Client: The target is a cupredoxin domain-containing protein from Alicyclobacillus.

Target sequence: MKRWTIRTLPAALTVGAAFAGVLWPAAPTQAQPQSRTVNVTITDSGFIPNQVLALVNAPITLNITNQGHQVHEFAIPYYRIYTADLQPGQKSTVSFSPWTAGQFDMISDPSGTNQPEFTGKFIVTDQK

Starting minibinder: GPIEYLNMRVEYLDDLRRIGLELAAPKEGYTVEDHEELIREVEAFAAENGVDAEEVLDIVEREMRKNGIHVPPRAGQKPAAKVTNEGVSQ

The predicted pose of the binder on its target:
Amino acid sequence: MKRWTIRTLPAALTVGAAFAGVLWPAAPTQAQPQSRTVNVTITDSGFIPNQVLALVNAPITLNITNQGHQVHEFAIPYYRIYTADLQPGQKSTVSFSPWTAGQFDMISDPSGTNQPEFTGKFIVTDQK
Amino acid sequence: GPIEYLNMRVEYLDDLRRIGLELAAPKEGYTVEDHEELIREVEAFAAENGVDAEEVLDIVEREMRKNGIHVPPRAGQKPAAKVTNEGVSQ
């Protein structure tokens, strides 16, 4: 008999010290950065933009659209990201948090031969 | 020669794609147990043919991902990104 396990979530709410008597308005608390969204268009000649910037350990969403007239793919092999082969007008969404800073290829290789028809760069920085 | 290497590489890749798709194709859901069996088959293939099993797995898993199969991470791998393909036939 298969049973799923009840998961317990740790409570990590910490109350900070309050200082009374501040005359100036408190600055709004900076929230953690939201997931960054980048729209990537695939044409028959390459990616637009052909360089995507990301921050290490920060979530990013890539909205991929093939606006070319040929079949294309979006892949970042270092992160094991592979869309399906996209017919003209087809779309894909990629969401993840990159774990390594560096410059990585993003490619279209619909034939899967490791000879991409064009390449862009996915650049992950650890600079804030 | 370079032409012979390229021809051998193409046949090798096509065979690996076929193996990955054939092992996954009749499944209504691809499980971790199914993937463990695939890994064993790939390791046997690699040993018999004197090739790197991890390289072979990467090729097969890529083909599976392109066909919309959720591939569980192997030991030591970070979880893969979430990829959603819209309007694509399988």

Consultant: All structures and binding outcomes here are computed, not measured.

Client: How do R to Y at position 17 and A to Y at position 80 affect recognition? The binder's R17, in helix 2, hydrogen-bonds to the backbone of target G112, while its loop residue A80 grazes target R80.

Consultant: Predicted recognition suffers badly, and no reliable pose emerges. A lost hydrogen bond or a crowded loop could be responsible.

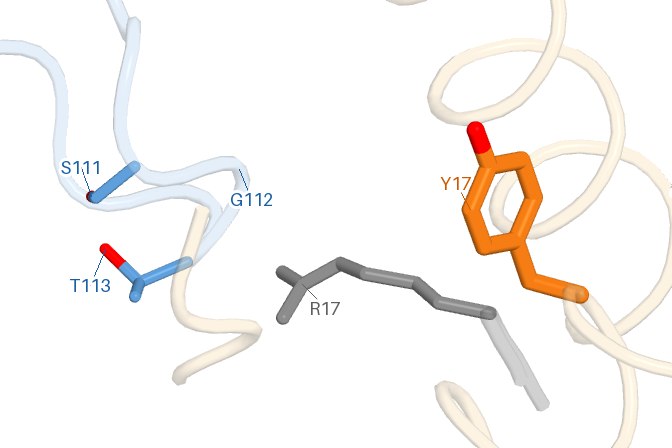
R to Y at position 17, overlaid on the earlier pose, with the old side chain gray, the new orange, and target S111, G112 and T113 blue. In every panel, a dashed line is a polar contact in that particular model; the text counts only contacts that most of the models share.

Client: Does binding drop after P to L at position 79 and A to V at position 80? Both loop residues brush target R80, and the proline also brushes target W99.

Consultant: Yes, predicted binding drops sharply, leaving no convincing complex. The loop may need proline's stiffness or alanine's small size.

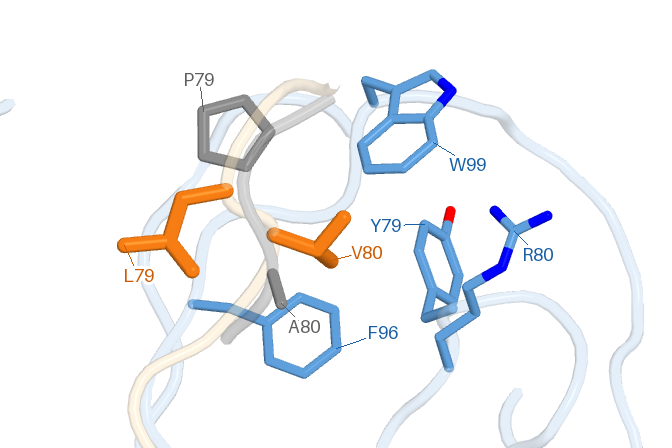
P to L at position 79 and A to V at position 80, near target R80 and W99.

Client: Would E to H at position 28, G to N at 29, I to V at 69 and T to I at 84 make the binder better? Only strand residue T84 has steady contacts, through its backbone to target S92 and T93.

Consultant: Probably, yes; by prediction this becomes the best design so far. The pose shifts, loop residue H28 meets target A17 and A18, and N29 pairs backbones with target A17, though binder R62 loses its bond to target N114. Binder I84 keeps the strand bonds, and V69 stays clear. The new loop contacts may help.

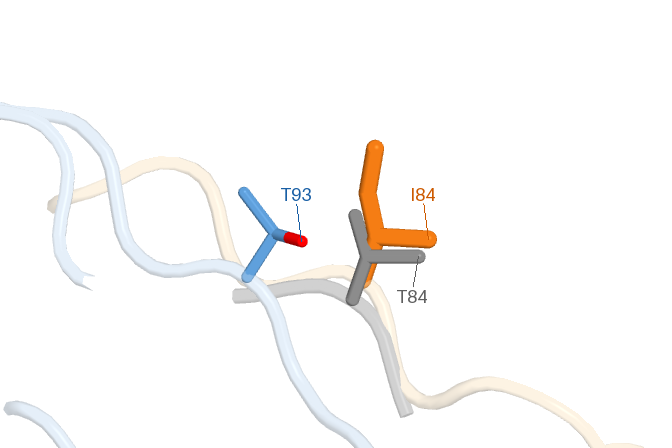
T to I at position 84 beside target T93, with the old binder overlaid on the new pose.

Client: Do E to L at position 41 and A to I at position 81 improve recognition? Binder E41, in helix 3, touches target L9 and hydrogen-bonds to its backbone; loop residue A81 nestles against target I81 and F96.

Consultant: No, predicted recognition worsens greatly, with no dependable pose. Isoleucine may overfill alanine's space, and leucine's side chain cannot hydrogen-bond.

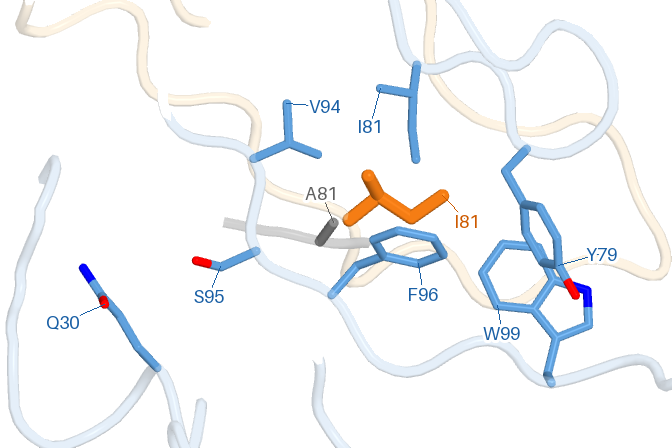
A to I at position 81, near target I81 and F96.

Client: What happens to affinity with R to H at position 17, A to E at 81 and I to V at 84? The old residues contact target G112, I81 and F96, and S92 and T93, respectively.

Consultant: Predicted affinity falls steeply, and the placement becomes uncertain. Pressing a charge against target I81 and F96, both hydrophobic, is one plausible cause.

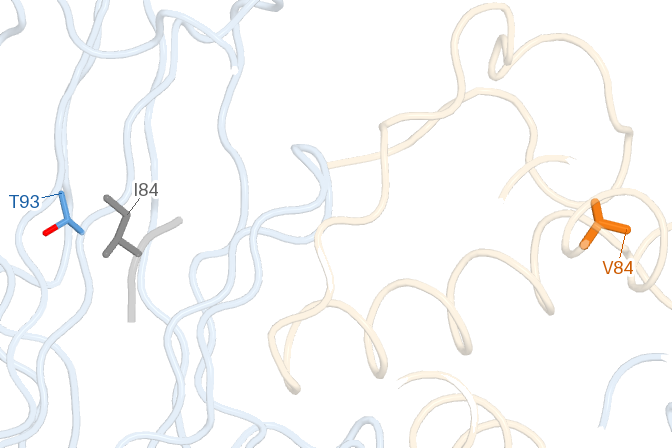
I to V at position 84 beside target T93, overlaid on the earlier pose.

Client: Is binding predicted to strengthen with R to K at position 18, I to V at 19 and R to L at 65? In helix 2, R18 grazes target R3 and I19 touches target I6; in helix 4, R65 lies against target R80 and Y82.

Consultant: Yes, predicted binding is stronger, making this the best design so far. In a shifted pose, L65 keeps both contacts, K18 has no steady partner, and V19 skims target W4 and I6. Binder E61 gains a salt bridge to target R80. Removing repulsion between the arginines probably contributes.

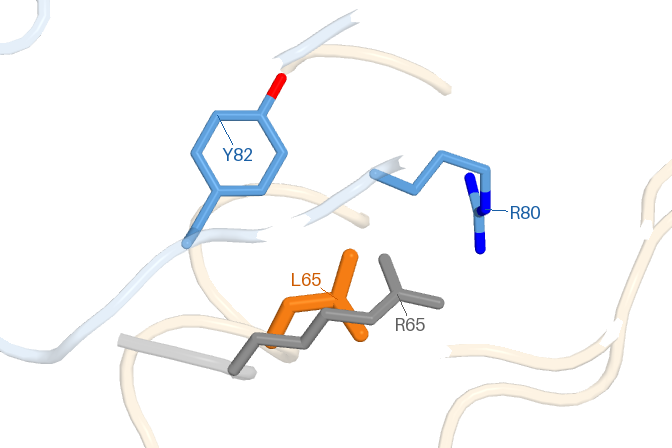
R to L at position 65, beside target R80 and Y82.

Client: How is recognition affected by E to R at position 4, Y to R at 30 and R to H at 74? Only loop residue R74 reaches the target, grazing its R80.

Consultant: Predicted recognition suffers greatly. Binder H74 still grazes that arginine, but the pose moves and binder K66 leaves target Y82. The mutated residues' own contacts don't explain the drop.

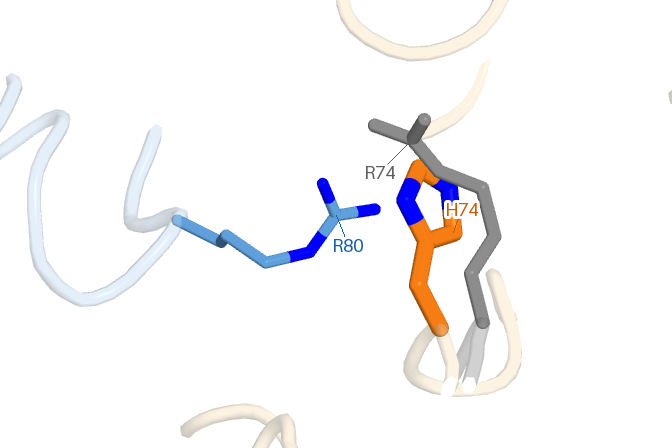
R to H at position 74, near target R80.

Client: Does binding go down after L to V at position 16 and E to R at position 37? In helix 2, L16 rests on target W4; E37, in helix 3, has no steady contact.

Consultant: Yes, predicted binding goes down. The pose shifts and neither new residue holds the target, so losing the tryptophan contact may matter.

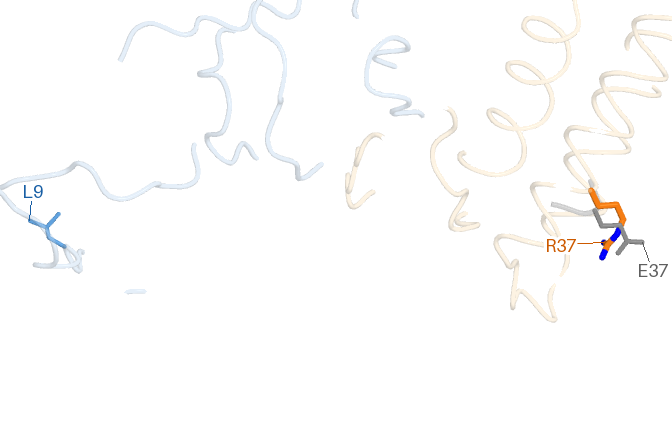
E to R at position 37, near target L9.

Client: Would Y to F at position 5, L to M at 16, K to M at 66 and E to V at 86 help? Binder Y5 is free, L16 touches target W4, and E86 pairs with target K91. In helix 4, K66 forms salt bridges with target E73 and D85 and contacts target Y82 and T83.

Consultant: Probably not; the prediction is far worse, without a trustworthy pose. Methionine cannot form those salt bridges, which may be part of the cause.

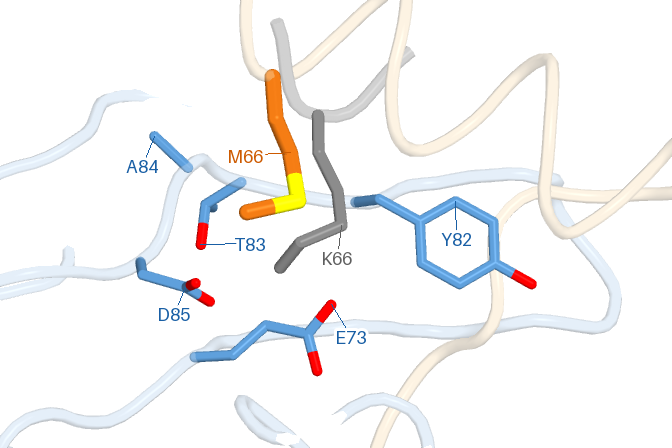
K to M at position 66 near target E73 and D85, overlaid on the earlier pose.

Client: Do the loop mutations G to D at position 76 and G to E at position 87 improve recognition? Only G87 has a steady contact, a backbone hydrogen bond to target Q90.

Consultant: No, predicted recognition worsens. Binder D76 stays free and E87 merely brushes target Q90. As the pose shifts, binder L23 reaches target L9 and L65 leaves target R80. Glycine's flexibility may have allowed the lost bond.

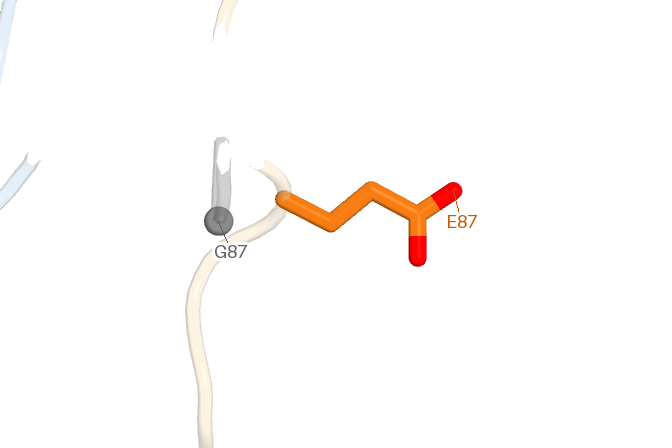
G to E at position 87, with no target residue close enough to draw.

Client: What happens to affinity with E to P at position 4, L to V at 13, K to M at 66 and K to G at 78? The first two lack steady contacts, K66 bridges target E73 and D85, and loop residue K78 leans on target W99.

Consultant: Predicted affinity falls. In the shifted pose, M66 touches target Y82 without salt bridges, and G78 only skims target W99, which binder Q77 now meets. Lost charge pairing is again a suspect.

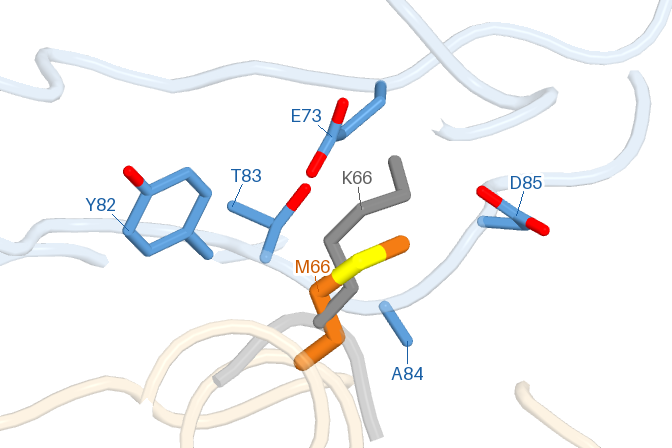
K to M at position 66, near target E73, Y82 and D85.

Client: Is binding predicted to strengthen with V to P at position 10, Y to I at 12 and H to Q at 35? None of these helix residues steadily touches the target.

Consultant: Yes, modelled binding is stronger, and this becomes the best design so far. The replacements make no steady contacts either, but the pose shifts and binder L13 meets target T113, suggesting an indirect benefit.

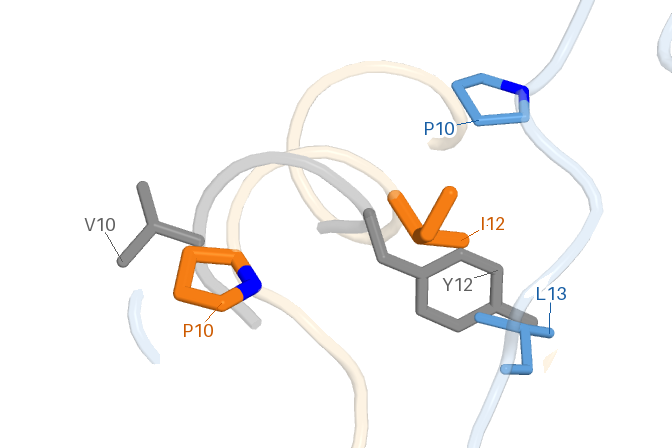
V to P at position 10 and Y to I at position 12 near target P10 and L13, with the old binder overlaid on the new pose.

Client: How do L to Q at position 23, K to I at 66 and K to M at 78 affect recognition? Binder L23 grazes target W4, K66 bridges target E73 and D85, and K78 contacts target R80 and W99.

Consultant: Predicted recognition suffers severely, with no credible pose. That fits a need for lysine at 66, without isolating it.

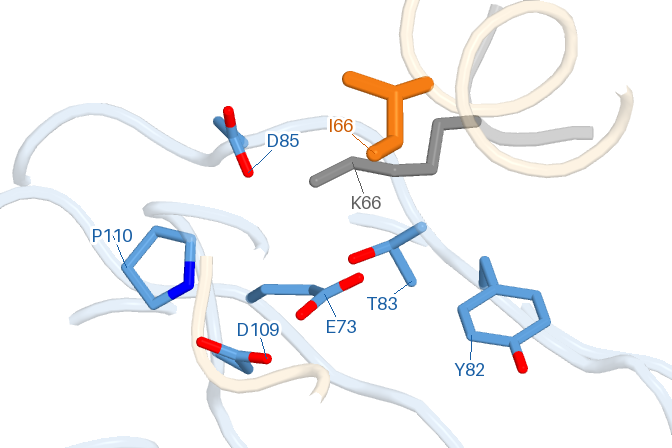
K to I at position 66 near target E73 and D85, overlaid on the earlier pose.

Client: On the best design so far, does binding go down after L to V at position 16 and E to R at position 37? Here L16 touches target I6, and E37 touches target W4.

Consultant: No, predicted binding goes up instead, giving a new best design so far. The pose shifts: binder V16 and V42 meet target W4, E41 meets target I6, and H28 meets target P10, while R37 skims target T8 and L9. This pair hurt earlier, so its value apparently depends on how the surrounding binder accommodates the target's N-terminal segment.

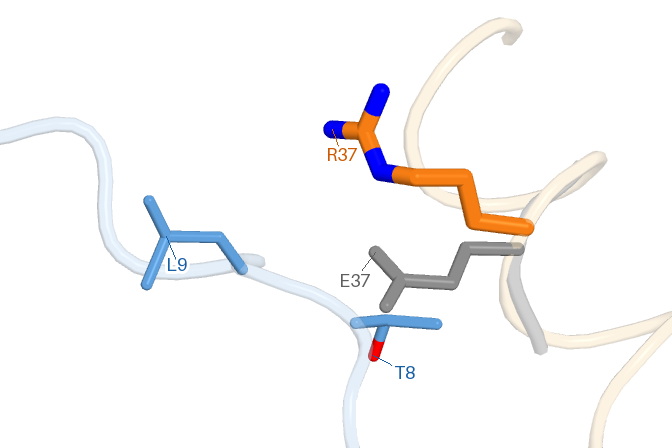
E to R at position 37 near target T8 and L9, with the old binder overlaid on the new pose.

Client: Would R to A at position 40, in helix 3, and A to P at position 75, in a loop, make the binder better? Neither has a steady target contact.

Consultant: Probably not; the prediction is about unchanged, so neither is kept. Both remain off the interface, which may explain it, though binder E41 gains a hydrogen bond to target T8's backbone.

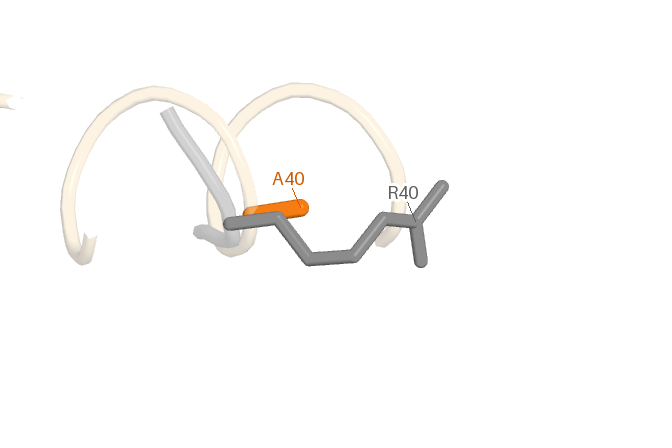
R to A at position 40, with no target residue close enough to draw.

Client: Do G to S at position 1, R to A at 40 and G to D at 50 improve recognition? Only the terminal G1 reaches the target, grazing its D105.

Consultant: No; predicted recognition is essentially unaffected, and the best design so far stands. Binder S1 pairs backbones with target Q103 and R37 meets target L9, but H28 leaves target P10. These changes may offset each other.

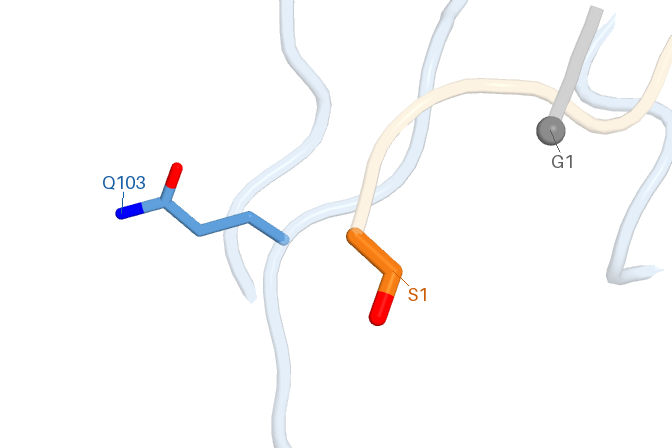
G to S at position 1 near target Q103, with the old binder overlaid on the new pose.

Client: What happens to affinity with L to F at position 23, K to A at 66, I to V at 84 and E to D at 86? Binder L23 is now free, K66 bridges target E73 and D85, and I84 and E86 pair with target T93 and K91.

Consultant: Predicted affinity falls sharply, and no pose is reliable. Alanine cannot form the salt bridges, and aspartate may also weaken the strand.

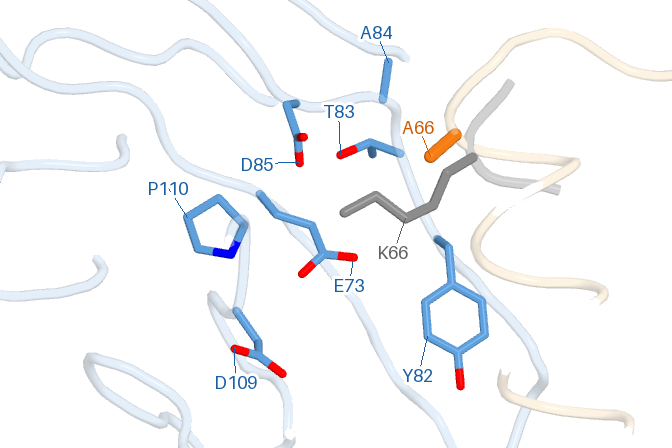
K to A at position 66 near target E73, Y82 and D85, overlaid on the earlier pose.

Client: Which design is best overall?

Consultant: The one that added V16 and R37 to the earlier improvements. Its modelled interface is confident, and it is predicted to bind far better than the start.

Final sequence: GPIEYLNMRPEILDDVRKVGLELAAPKHNYTVEDQERLIREVEAFAAENGVDAEEVLDIVEREMLKNGVHVPPRAGQKPAAKVINEGVSQ

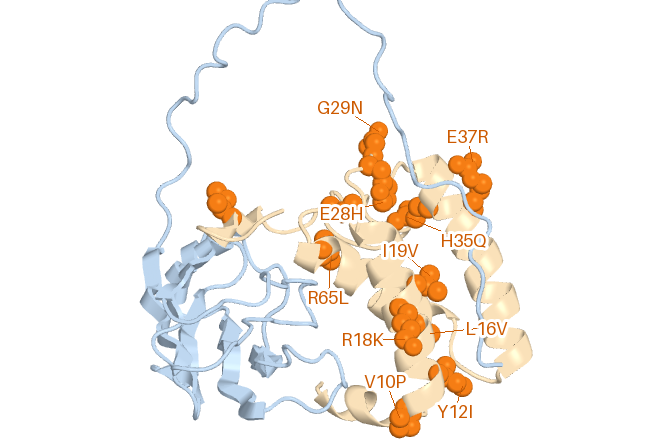
The final complex, with the target pale blue, the binder pale orange and side chains that differ from the start as orange spheres.

Client: What does this target want from a binder?

Consultant: The predictions favor a binder strand at positions 82 to 86, pairing backbones with target K91, T93 and S95. It is flanked by a small alanine at 81, against target I81 and F96, and a glycine at 87. In helix 4, they favor lysine at 66 for target E73 and D85, and uncharged leucine at 65 against target Y82. The binder's hydrophobic V16, V19, V42, F45, V56 and V60 surround target W4, while its R17 and R62 hydrogen-bond to the target loop from S111 to N114.

They disfavor removing the charge at binder position 66, enlarging 80 or 81, and probably a positive charge at 65, near target R80. Because mutations always came in groups, each of these preferences is an inference.